# Variants of a nanobody against a bacterial phosphotyrosine protein phosphatase

The target is a phosphotyrosine protein phosphatase from Sphingomonadales; the sequence shown may be one domain of it. The binder is a nanobody, a single antibody domain that meets its target through three loops, CDR1 to CDR3, and here through part of its framework as well. All structures and outcomes below are computed predictions; none is an experimental result.

Target sequence: MKKVLFVCSQNRLRSPTAEQIFADHPGIEVSSAGTNADADNPLTPELVRWADMIFVMERTHREKLQRRFRGDLKSARIICLSIPDDYAFMDDGLVRLLRAKVGPHLPWKQPYQVVSGFSLATAPSPPHIRA

Starting binder sequence: EVQLVESGGGLVQPGGSLRLSCAASGGTIYDSMTGWFRQAPGKEREFVAAIIPLSGYEAYADSVKGRFTISADNSKNTAYLQMNSLKPEDTAVYYCAKRDDSGGVDWGQGTLVTVSS

Predicted structure:
């Protein structure tokens, strides 16, 4: 299970949109945070240490992350998406950009995690086919 | 409460094609995973394909890669499974399944696909 953190300034528009897009993506666990102290979910050392991969929206977010949390980053990959603060939450254009820029870095062929996400123990008996 | 209704099953010759539909009501398919599973007589239910329309995620079992395509039409709240180059071993009851917001799963009643010469 790869742990993925999305980071913008306020955690109100870009990073929550990314979290929602990839929330059900198999093989990852997602969270989002903001670099500003007044963000909805401010970055913490715990979140940074938790992440295996960190997506930041702008270069300034990467610089703040590296400056303030250097000791907590360990070997996490940091990827800058270069997505400006021009979008509302779940804006169709933002969704398209996040899919295009984040998607290539995620695991896509993990059928085992897909199967485990569908609890087959709760599946109904086949109601219409009997031998 | 989410309800899933599969349709499109039937009898087809080897090499033929079928398109299955999974119409959802009581919840959207846009932001969560919808999958297709199948169960042949005397066998355990197995994964076929899955899609998350919002993220663009698609996955396929190795046995169907290149032959089956999963898709969705969000305006109709419906997922599809296009099955090409069908083989006798594809004969099974096909089930649509959808994950809900709480991590639970809703299942359809199934639709029979028979591939026979």
């Amino acid at each position: 299970m790869k742990k993925v953190l999305f980071v913008c300034s306020q955690n109100r528009l870009r990073s929550p949109t990314a979290e929602q897009i990839f929330a059900d993506h198999p093989g990852i666990e997602v969270s989002s945070a903001g670099t500003n102290a007044d963000a909805d979910n401010p970055l913490t050392p715990e979140l940074v240490r938790w992440a295996d991969m960190i997506f930041v929206m702008e270069r300034t977010h990467r610089e703040k992350l590296q400056r303030r949390f250097r000791g907590d980053l360990k070997s996490a990959r940091i990827i800058c998406l270069s997505i400006p603060d021009d979008y509302a939450f779940m804006d169709d254009g933002l969704v398209r950009l996040l899919r295009a820029k984040v998607g290539p870095h995620l695991p896509w062929k993990q059928p085992y995690q897909v199967v485990s996400g569908f609890s087959l123990a709760t599946a109904p008996s086949p109601p219409h086919i009997r031998a | 409460e989410v309800q899933l209704v599969e349709s499109g099953g039937g009898l087809v010759q080897p090499g033929g094609s079928l398109r299955l539909s999974c119409a959802a009501s009581g919840g959207t398919i846009y932001d969560s995973m919808t999958g297709w599973f199948r169960q042949a007589p005397g066998k355990e239910r197995e994964f076929v394909a899955a899609i998350i329309p919002l993220s663009g995620y698609e996955a396929y079992a190795d046995s169907v890669k290149g032959r089956f395509t999963i898709s969705a039409d969000n305006s109709k709240n419906t997922a599809y499974l296009q099955m090409n180059s069908l083989k006798p071993e594809d004969t099974a009851v096909y089930y649509c399944a959808k994950r809900d917001d709480s991590g639970g799963v809703d299942w359809g009643q199934g639709t029979l696909v028979t591939v026979s010469s």

Numbering runs sequentially along each chain as shown, so it does not follow an antibody numbering scheme.

The target's site is a mostly greasy surface with a few charged and polar points. Helices supply Ile21, Phe22, Val114, Val115, Phe118 and Leu120, while loops add Asp24, Pro26, Trp108 and Pro124. In the starting model, binder Met33 (CDR1) packs against Pro26, Val114 and Phe118, and its backbone hydrogen-bonds to Asp24. Binder Tyr57 (CDR2) lies against His25, Pro26, Trp108 and Val114. Binder Arg99 (CDR3) forms a salt bridge with Asp24 and a hydrogen bond to the backbone of Gly117. Framework residues Phe37, Phe47 and Trp107 cover more of the greasy surface.

Each variant below is built on the parent, meaning the best design so far. A variant predicted to be better becomes the new parent; otherwise its swaps are dropped.

## 1. p.Tyr30Ile/p.Glu58Asp

In the parent, Tyr30 (CDR1) makes only slight contact with target Val95, and Glu58 (CDR2) only grazes target Trp108. If you tried p.Tyr30Ile/p.Glu58Asp in the binder, what outcome for binding would you anticipate?

Result: A decline, and a large one, is predicted. The model gives no trustworthy placement for either new side chain. The slight parent contacts don't explain so large a drop, and the two swaps can't be separated. The parent stays as it was.

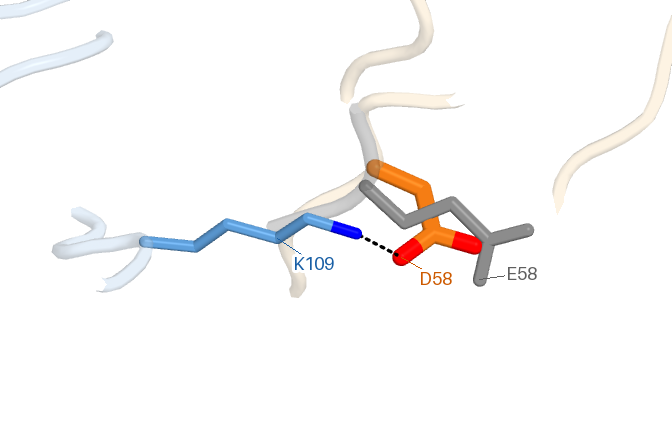
Close-up of p.Glu58Asp, with the old side chain in gray, the new one in orange and target Lys109 in blue. These views use one predicted model apiece and draw its polar contacts as dashes; the text follows the consensus of the predictions, so the two can differ.

## 2. p.Arg99Lys

Arg99 (CDR3) packs on target Asp24 and Phe118, forms a salt bridge with Asp24 and hydrogen-bonds to the backbone of Gly117. How would you describe the impact of p.Arg99Lys on binding?

Result: Negligible, most likely. Lys99 keeps the salt bridge with Asp24 and packs on Gly117 and Phe118, though the hydrogen bond to Gly117 is no longer seen. Both side chains are positively charged, which probably explains why so little changes. The parent is kept.

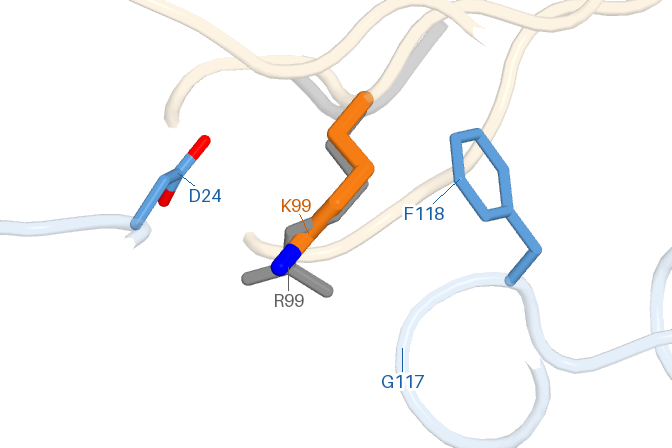
Close-up of p.Arg99Lys with target Asp24, Gly117 and Phe118.

## 3. p.Ala59Leu

Ala59 sits in CDR2, where its small side chain just reaches target Val114. Tell me what p.Ala59Leu does to affinity for the target.

Result: Raises it, according to the prediction, by a plain margin. Leu59 now packs on both Pro111 and Val114. A larger greasy side chain probably covers more of this greasy patch than alanine can. This variant becomes the new parent, so Leu59 is carried forward.

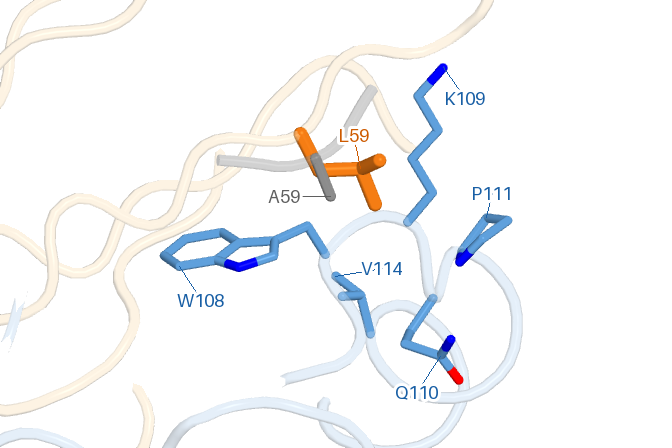
Close-up of p.Ala59Leu with target Trp108, Lys109, Gln110, Pro111 and Val114.

## 4. p.Gly35Met

Gly35, at the end of CDR1, has no side chain beyond a hydrogen and lightly touches target Phe118. For binding to the target, is the p.Gly35Met variant an upgrade or a downgrade?

Result: A downgrade, predicted to be severe. The model finds no reliable position for Met35. Methionine is greasy, which ought to suit Phe118, so the likelier problem is its size at a position that held only glycine. The parent, with Leu59, stands.

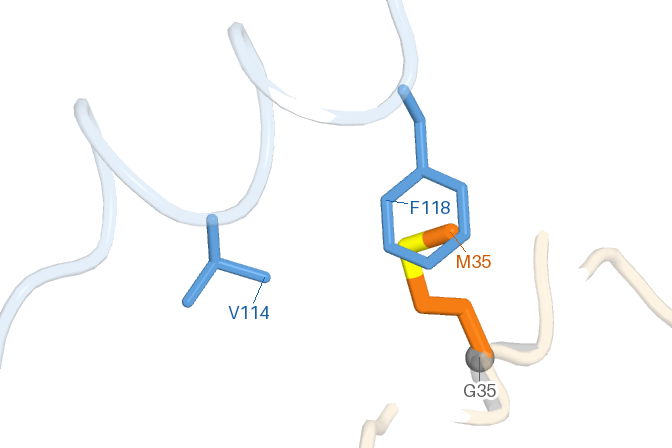
Close-up of p.Gly35Met, the variant laid onto the earlier design's pose, with target Val114 and Phe118.

## 5. p.Ser32Arg/p.Ala97Val

Ser32 (CDR1) has a marginal contact with target Asp24, and Ala97 (CDR3) packs on target Phe118. Does the p.Ser32Arg/p.Ala97Val variant lose affinity for the target?

Result: Yes, much affinity is predicted to be lost. Arg32 does form a salt bridge with Asp24, and Val97 still packs on Phe118. Elsewhere, binder Ser55 no longer packs on Ile21, nor binder Arg99 on Asp24. A second positive side chain may crowd the place Arg99 already fills, but the pair of swaps leaves the cause open. Neither is kept.

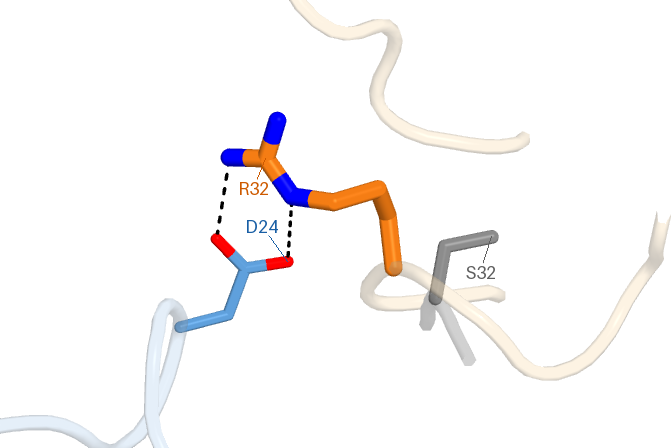
Close-up of p.Ser32Arg with target Asp24.

## 6. p.Gly56Ser

Gly56 lies in CDR2, beside target Arg99 and Trp108 but with little contact to either. With respect to the target, would you kindly let me know whether the p.Gly56Ser variant is predicted to be an improvement on the parent?

Result: No, a large step backward. Ser56 has no dependable modelled position, and the weak parent contacts don't account for the size of the loss. Glycine permits backbone shapes that other residues resist, so the loop itself may be what suffers. Gly56 remains in the parent.

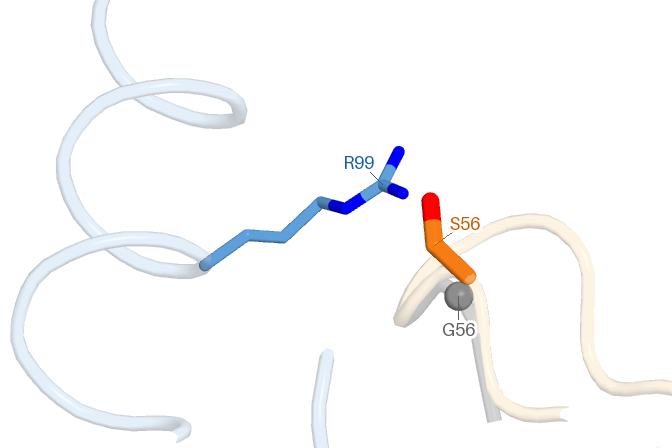
Close-up of p.Gly56Ser, the variant laid onto the earlier design's pose, with target Arg99.

## 7. p.Ser32Asp/p.Leu54Ser/p.Ala97Val

Ser32 only brushes target Asp24. Leu54 (CDR2) packs on target Gln20, Ile21 and Met90, and Ala97 packs on target Phe118. If you tried p.Ser32Asp/p.Leu54Ser/p.Ala97Val in the binder, what outcome for binding would you anticipate?

Result: A decline, predicted to be large. None of the three new side chains is placed with confidence. Asp32 would bring a negative charge near the negative Asp24, a likely source of repulsion, but the trial can't divide the blame among the swaps. All three are dropped.

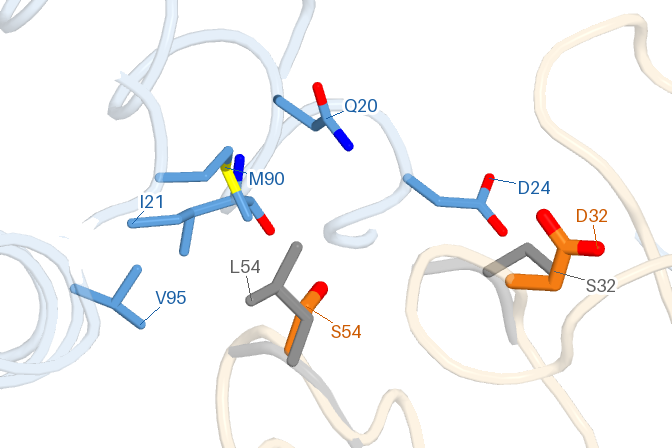
Close-up of p.Ser32Asp and p.Leu54Ser, the variant laid onto the earlier design's pose, with target Gln20, Ile21, Asp24, Met90 and Val95.

## 8. p.Ser32Asn/p.Gly35Lys/p.Tyr57Val

Ser32 and Gly35 make only light contact, with target Asp24 and Phe118 respectively. Tyr57 does much more: it packs on target His25, Pro26, Trp108 and Val114, and in this parent it also hydrogen-bonds to the backbone of Trp108. How would you describe the impact of p.Ser32Asn/p.Gly35Lys/p.Tyr57Val on binding?

Result: Negative, most likely, and strongly so. No new side chain gets a credible pose. Valine is greasy but lacks tyrosine's broad aromatic ring, so the lost ring may matter; the other two swaps could also contribute. The parent is unchanged.

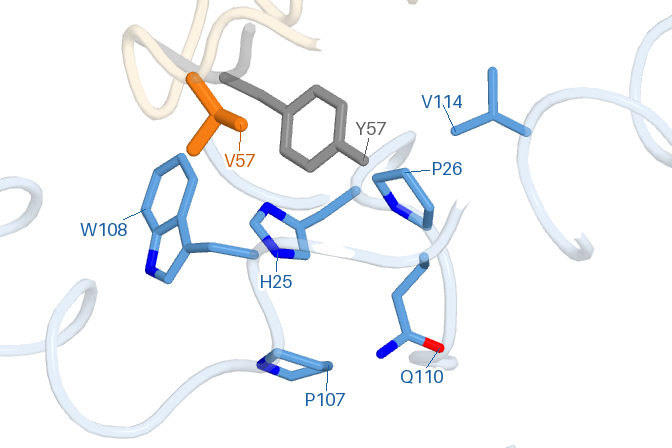
Close-up of p.Tyr57Val, the variant laid onto the earlier design's pose, with target His25, Pro26, Pro107, Trp108, Gln110 and Val114.

## 9. p.Ser55Phe/p.Arg99Gln/p.Val105Ser

Ser55 (CDR2) packs on target Ile21 and Phe22, and its backbone hydrogen-bonds to the target's own Arg99. Binder Arg99 holds the salt bridge with Asp24, and Val105 (CDR3) packs on target Phe118. Tell me what p.Ser55Phe/p.Arg99Gln/p.Val105Ser does to affinity for the target.

Result: Lowers it sharply, by prediction. The model is unsure of all three replacements. Glutamine is uncharged, so it can't maintain the salt bridge that lysine kept in p.Arg99Lys; that is a plausible part of the loss, not an isolated cause. The parent stays.

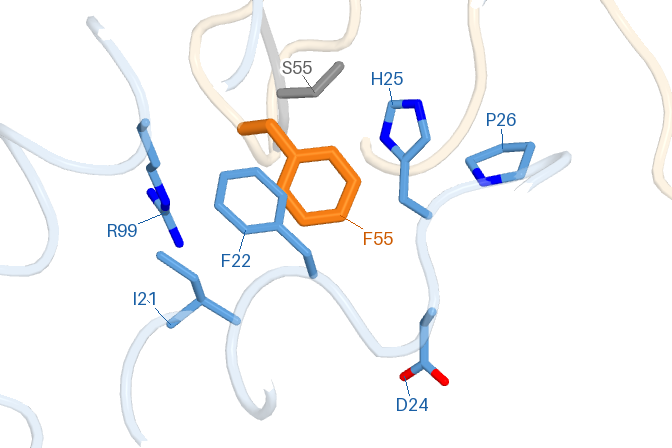
Close-up of p.Ser55Phe with target Ile21, Phe22, Asp24, His25, Pro26 and Arg99.

## 10. p.Asp31Arg/p.Met33Trp/p.Pro53Trp

Asp31 (CDR1) slightly touches target Gln20 and Asp24. Met33 packs on target Pro26, Val114 and Phe118, with its backbone hydrogen-bonded to Asp24. Pro53 (CDR2) is at the edge of target Arg99. For binding to the target, is the p.Asp31Arg/p.Met33Trp/p.Pro53Trp variant an upgrade or a downgrade?

Result: A downgrade, predicted to be large. No new side chain settles convincingly. Tryptophan is much bulkier than methionine and may not fit where Met33 is already packed, though the other swaps are equally untested alone. None is retained.

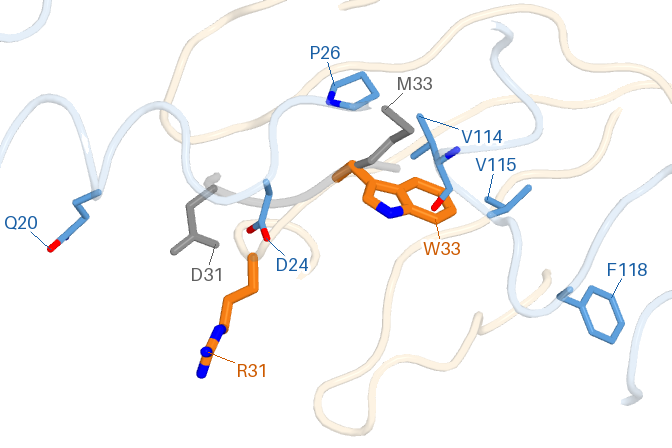
Close-up of p.Asp31Arg and p.Met33Trp with target Gln20, Asp24, Pro26, Val114, Val115 and Phe118.

## 11. p.Leu54Ala/p.Leu59Ala/p.Val105Thr

Leu54 packs on target Gln20, Ile21 and Met90, Leu59 on Pro111 and Val114, and Val105 on Phe118. Does the p.Leu54Ala/p.Leu59Ala/p.Val105Thr variant lose affinity for the target?

Result: Yes, a great deal of affinity is predicted to be lost. The new side chains have no firm modelled contacts. One swap returns position 59 to alanine, undoing a change that helped by itself, so less greasy cover there is a likely contributor. The shares of the other two are unknown. The parent keeps its side chains.

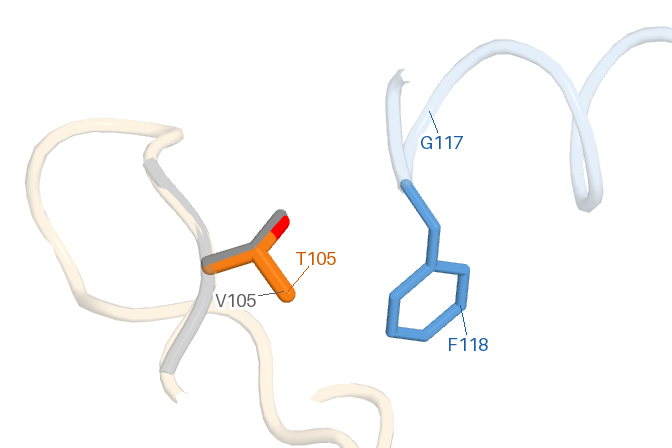
Close-up of p.Val105Thr, the variant laid onto the earlier design's pose, with target Gly117 and Phe118.

## 12. p.Asp31Thr/p.Leu54Ala

Asp31 has a faint contact with target Gln20 and Asp24, while Leu54 packs on target Gln20, Ile21 and Met90. With respect to the target, would you kindly let me know whether the p.Asp31Thr/p.Leu54Ala variant is predicted to be an improvement on the parent?

Result: Yes, a plain improvement. Thr31 packs on Gln20, and Ala54 still packs on Ile21 while its backbone hydrogen-bonds to target Arg99. Binder Tyr30 now packs on Met90, and the backbone of binder Pro53 also hydrogen-bonds to target Arg99; Ser55 loses its packing on Ile21. Removing a negative charge near Asp24 may help, but the swaps came together. Both Thr31 and Ala54 join Leu59 in the new parent.

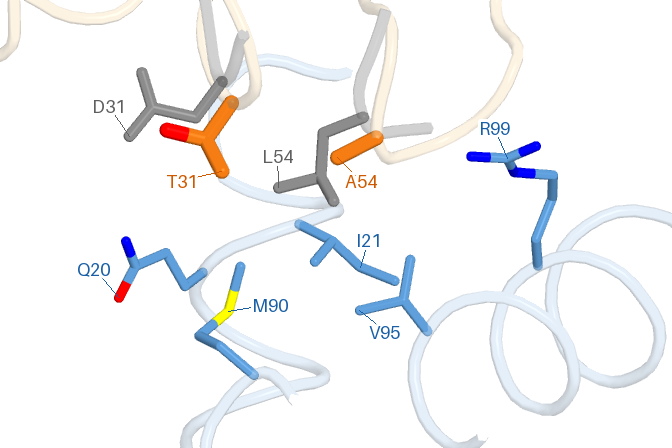
Close-up of p.Asp31Thr and p.Leu54Ala with target Gln20, Ile21, Met90, Val95 and Arg99.

## 13. p.Ser32Gln

Ser32 still has just a passing contact with target Asp24. If you tried p.Ser32Gln in the binder, what outcome for binding would you anticipate?

Result: Essentially no change is predicted. Gln32 touches Asp24 as lightly as serine did. Both side chains are polar and uncharged, which fits the flat outcome. The swap is not carried forward, and Ser32 stays.

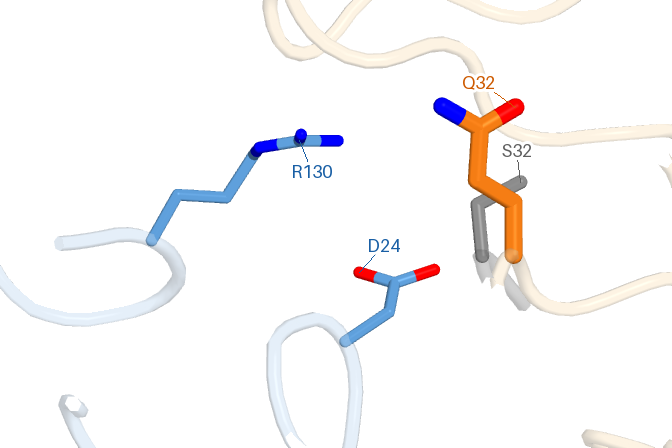
Close-up of p.Ser32Gln with target Asp24 and Arg130.

## 14. p.Ser55Glu

In the current parent, Ser55 packs on target Phe22. How would you describe the impact of p.Ser55Glu on binding?

Result: Negative, most likely, and by a large margin. Glu55 has no well-supported pose. A bigger, negatively charged side chain is probably a poor match for the greasy ring of Phe22. Ser55 remains.

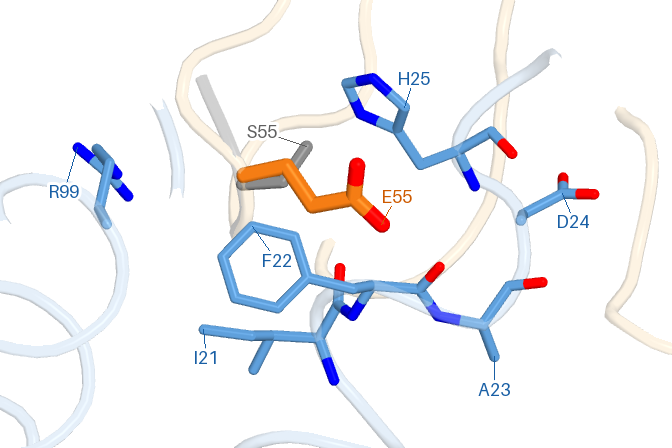
Close-up of p.Ser55Glu, the variant laid onto the earlier design's pose, with target Ile21, Phe22, Ala23, Asp24, His25 and Arg99.

## 15. p.Gly35Pro

Gly35 is again the starting point, with its slight contact to target Phe118. Tell me what p.Gly35Pro does to affinity for the target.

Result: Leaves it roughly unchanged, by prediction. Pro35 packs on Phe118, but Met33 gives up its packing there, and binder Arg99 loses both its packing on Asp24 and its salt bridge with it. The greasy contact gained may offset those losses. Gly35 is kept.

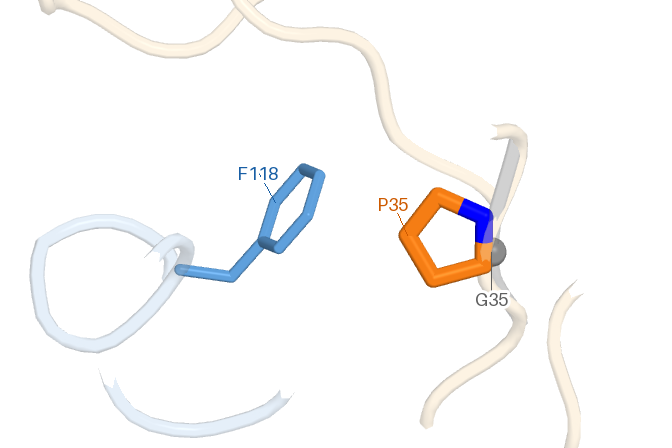
Close-up of p.Gly35Pro with target Phe118.

## 16. p.Tyr57Ser

Tyr57 packs on target His25, Pro26, Trp108 and Val114, and hydrogen-bonds to the backbone of Trp108. For binding to the target, is the p.Tyr57Ser variant an upgrade or a downgrade?

Result: A downgrade, predicted to be large. Ser57 has no convincing pose. Because this swap is alone, the loss belongs to position 57, and the small polar serine probably can't replace the packing of an aromatic ring. Tyr57 stays in the parent.

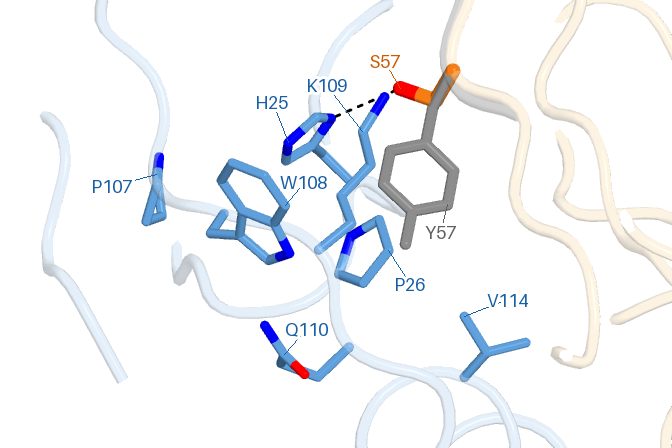
Close-up of p.Tyr57Ser with target His25, Pro26, Pro107, Trp108, Lys109, Gln110 and Val114.

## 17. p.Ser55Asn/p.Gly56Gln/p.Leu59Glu

Ser55 packs on target Phe22, Gly56 is close to target Arg99 and Trp108, and Leu59 packs on target Pro111 and Val114. Does the p.Ser55Asn/p.Gly56Gln/p.Leu59Glu variant lose affinity for the target?

Result: Yes, affinity is predicted to fall steeply. All three new side chains lack a clear placement. Glu59 would put a charge against the greasy Pro111 and Val114, a likely mismatch, but no single swap can be blamed. The parent is unaltered.

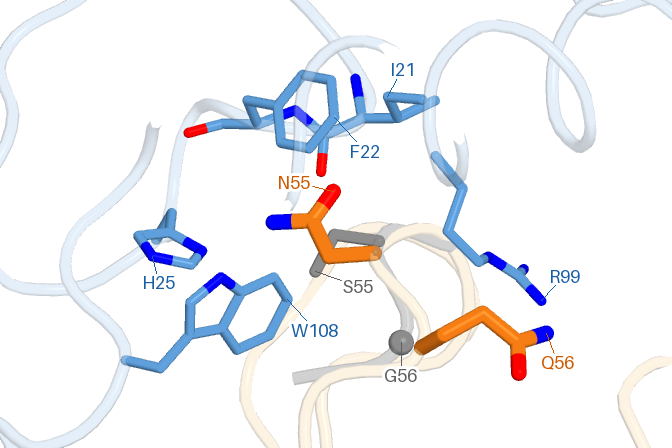
Close-up of p.Ser55Asn and p.Gly56Gln, the variant laid onto the earlier design's pose, with target Ile21, Phe22, His25, Arg99 and Trp108.

## 18. p.Ser32Gln/p.Tyr57Phe/p.Asp101Pro

Ser32 skims target Asp24. Tyr57 has its four packing partners and its hydrogen bond to the backbone of Trp108. Asp101 (CDR3) has no lasting contact with the target. With respect to the target, would you kindly let me know whether the p.Ser32Gln/p.Tyr57Phe/p.Asp101Pro variant is predicted to be an improvement on the parent?

Result: Yes, a plain improvement. Gln32 now packs on Asp24, and Phe57 keeps all four packing partners without the hydrogen bond. Pro101 still has no steady contact, while binder Phe37 gains packing on Leu120. Keeping the aromatic ring probably preserves the contacts at position 57, but the source of the gain is unresolved. All three swaps are carried forward.

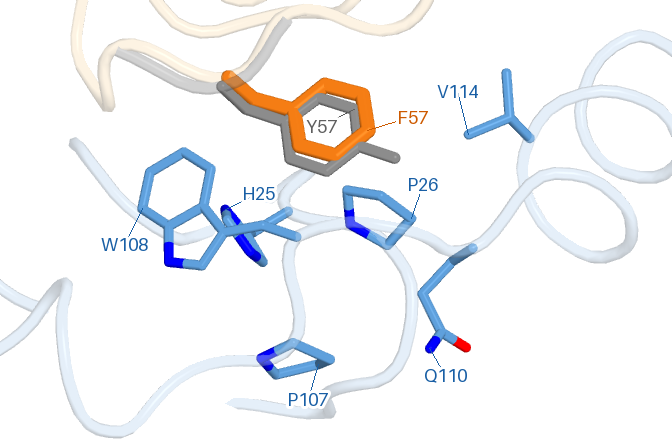
Close-up of p.Tyr57Phe with target His25, Pro26, Pro107, Trp108, Gln110 and Val114.

## The best design

This last variant is the overall best, and its predicted binding is far better than that of the starting design. It carries p.Asp31Thr/p.Ser32Gln/p.Leu54Ala/p.Tyr57Phe/p.Ala59Leu/p.Asp101Pro.

Best binder sequence: EVQLVESGGGLVQPGGSLRLSCAASGGTIYTQMTGWFRQAPGKEREFVAAIIPASGFELYADSVKGRFTISADNSKNTAYLQMNSLKPEDTAVYYCAKRDPSGGVDWGQGTLVTVSS

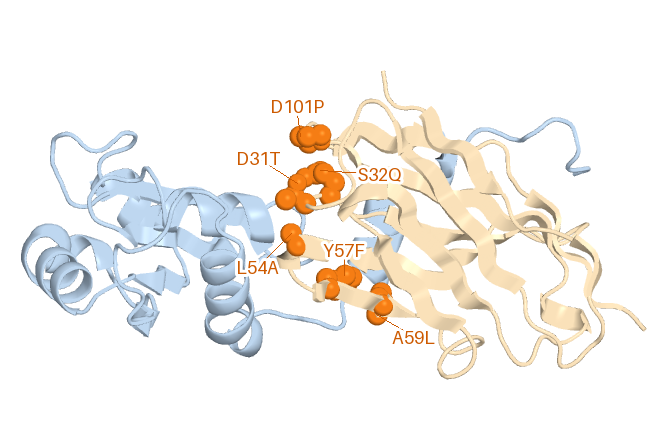
The whole final complex, with the target in pale blue, the binder in pale orange and the side chains that differ from the start as orange spheres.

## What this target wants from a binder

The predictions favor an aromatic side chain at binder position 57, against His25, Pro26, Trp108 and Val114. Phenylalanine is accepted within an improved variant, serine alone is very costly, and valine appears only in a failed combination. Position 59 calls for a greasy side chain large enough to cover Pro111 and Val114: leucine helps by itself, while alanine and glutamate fail in company.

Position 99 appears to need a positive charge facing Asp24, since lysine does as well as arginine, while glutamine is seen only in a failed trio. Nearby, position 32 tolerates uncharged glutamine, and threonine at 31 belongs to a successful pair. Charged side chains at these two positions appear only in failed combinations, so the warning against them is tentative.

CDR2 has little freedom at positions 55 and 56. Glutamate at 55 and serine at 56 are each harmful alone, so small Ser55 and Gly56 are best left in place. Position 54 can be trimmed to alanine alongside Thr31, but not in every combination. At position 35, proline is tolerated and methionine is not, which advises against long side chains.

Met33, Ala97 and Val105, together with framework Phe37, Phe47 and Trp107, supply the remaining greasy contacts. The first three were changed only within failed groups and the framework residues not at all, so keeping them is the cautious choice, not a tested rule. Overall, the predictions favor greasy cover over Val114 and Phe118, a positive charge for Asp24, and no added bulk or charge where the binder fits closely.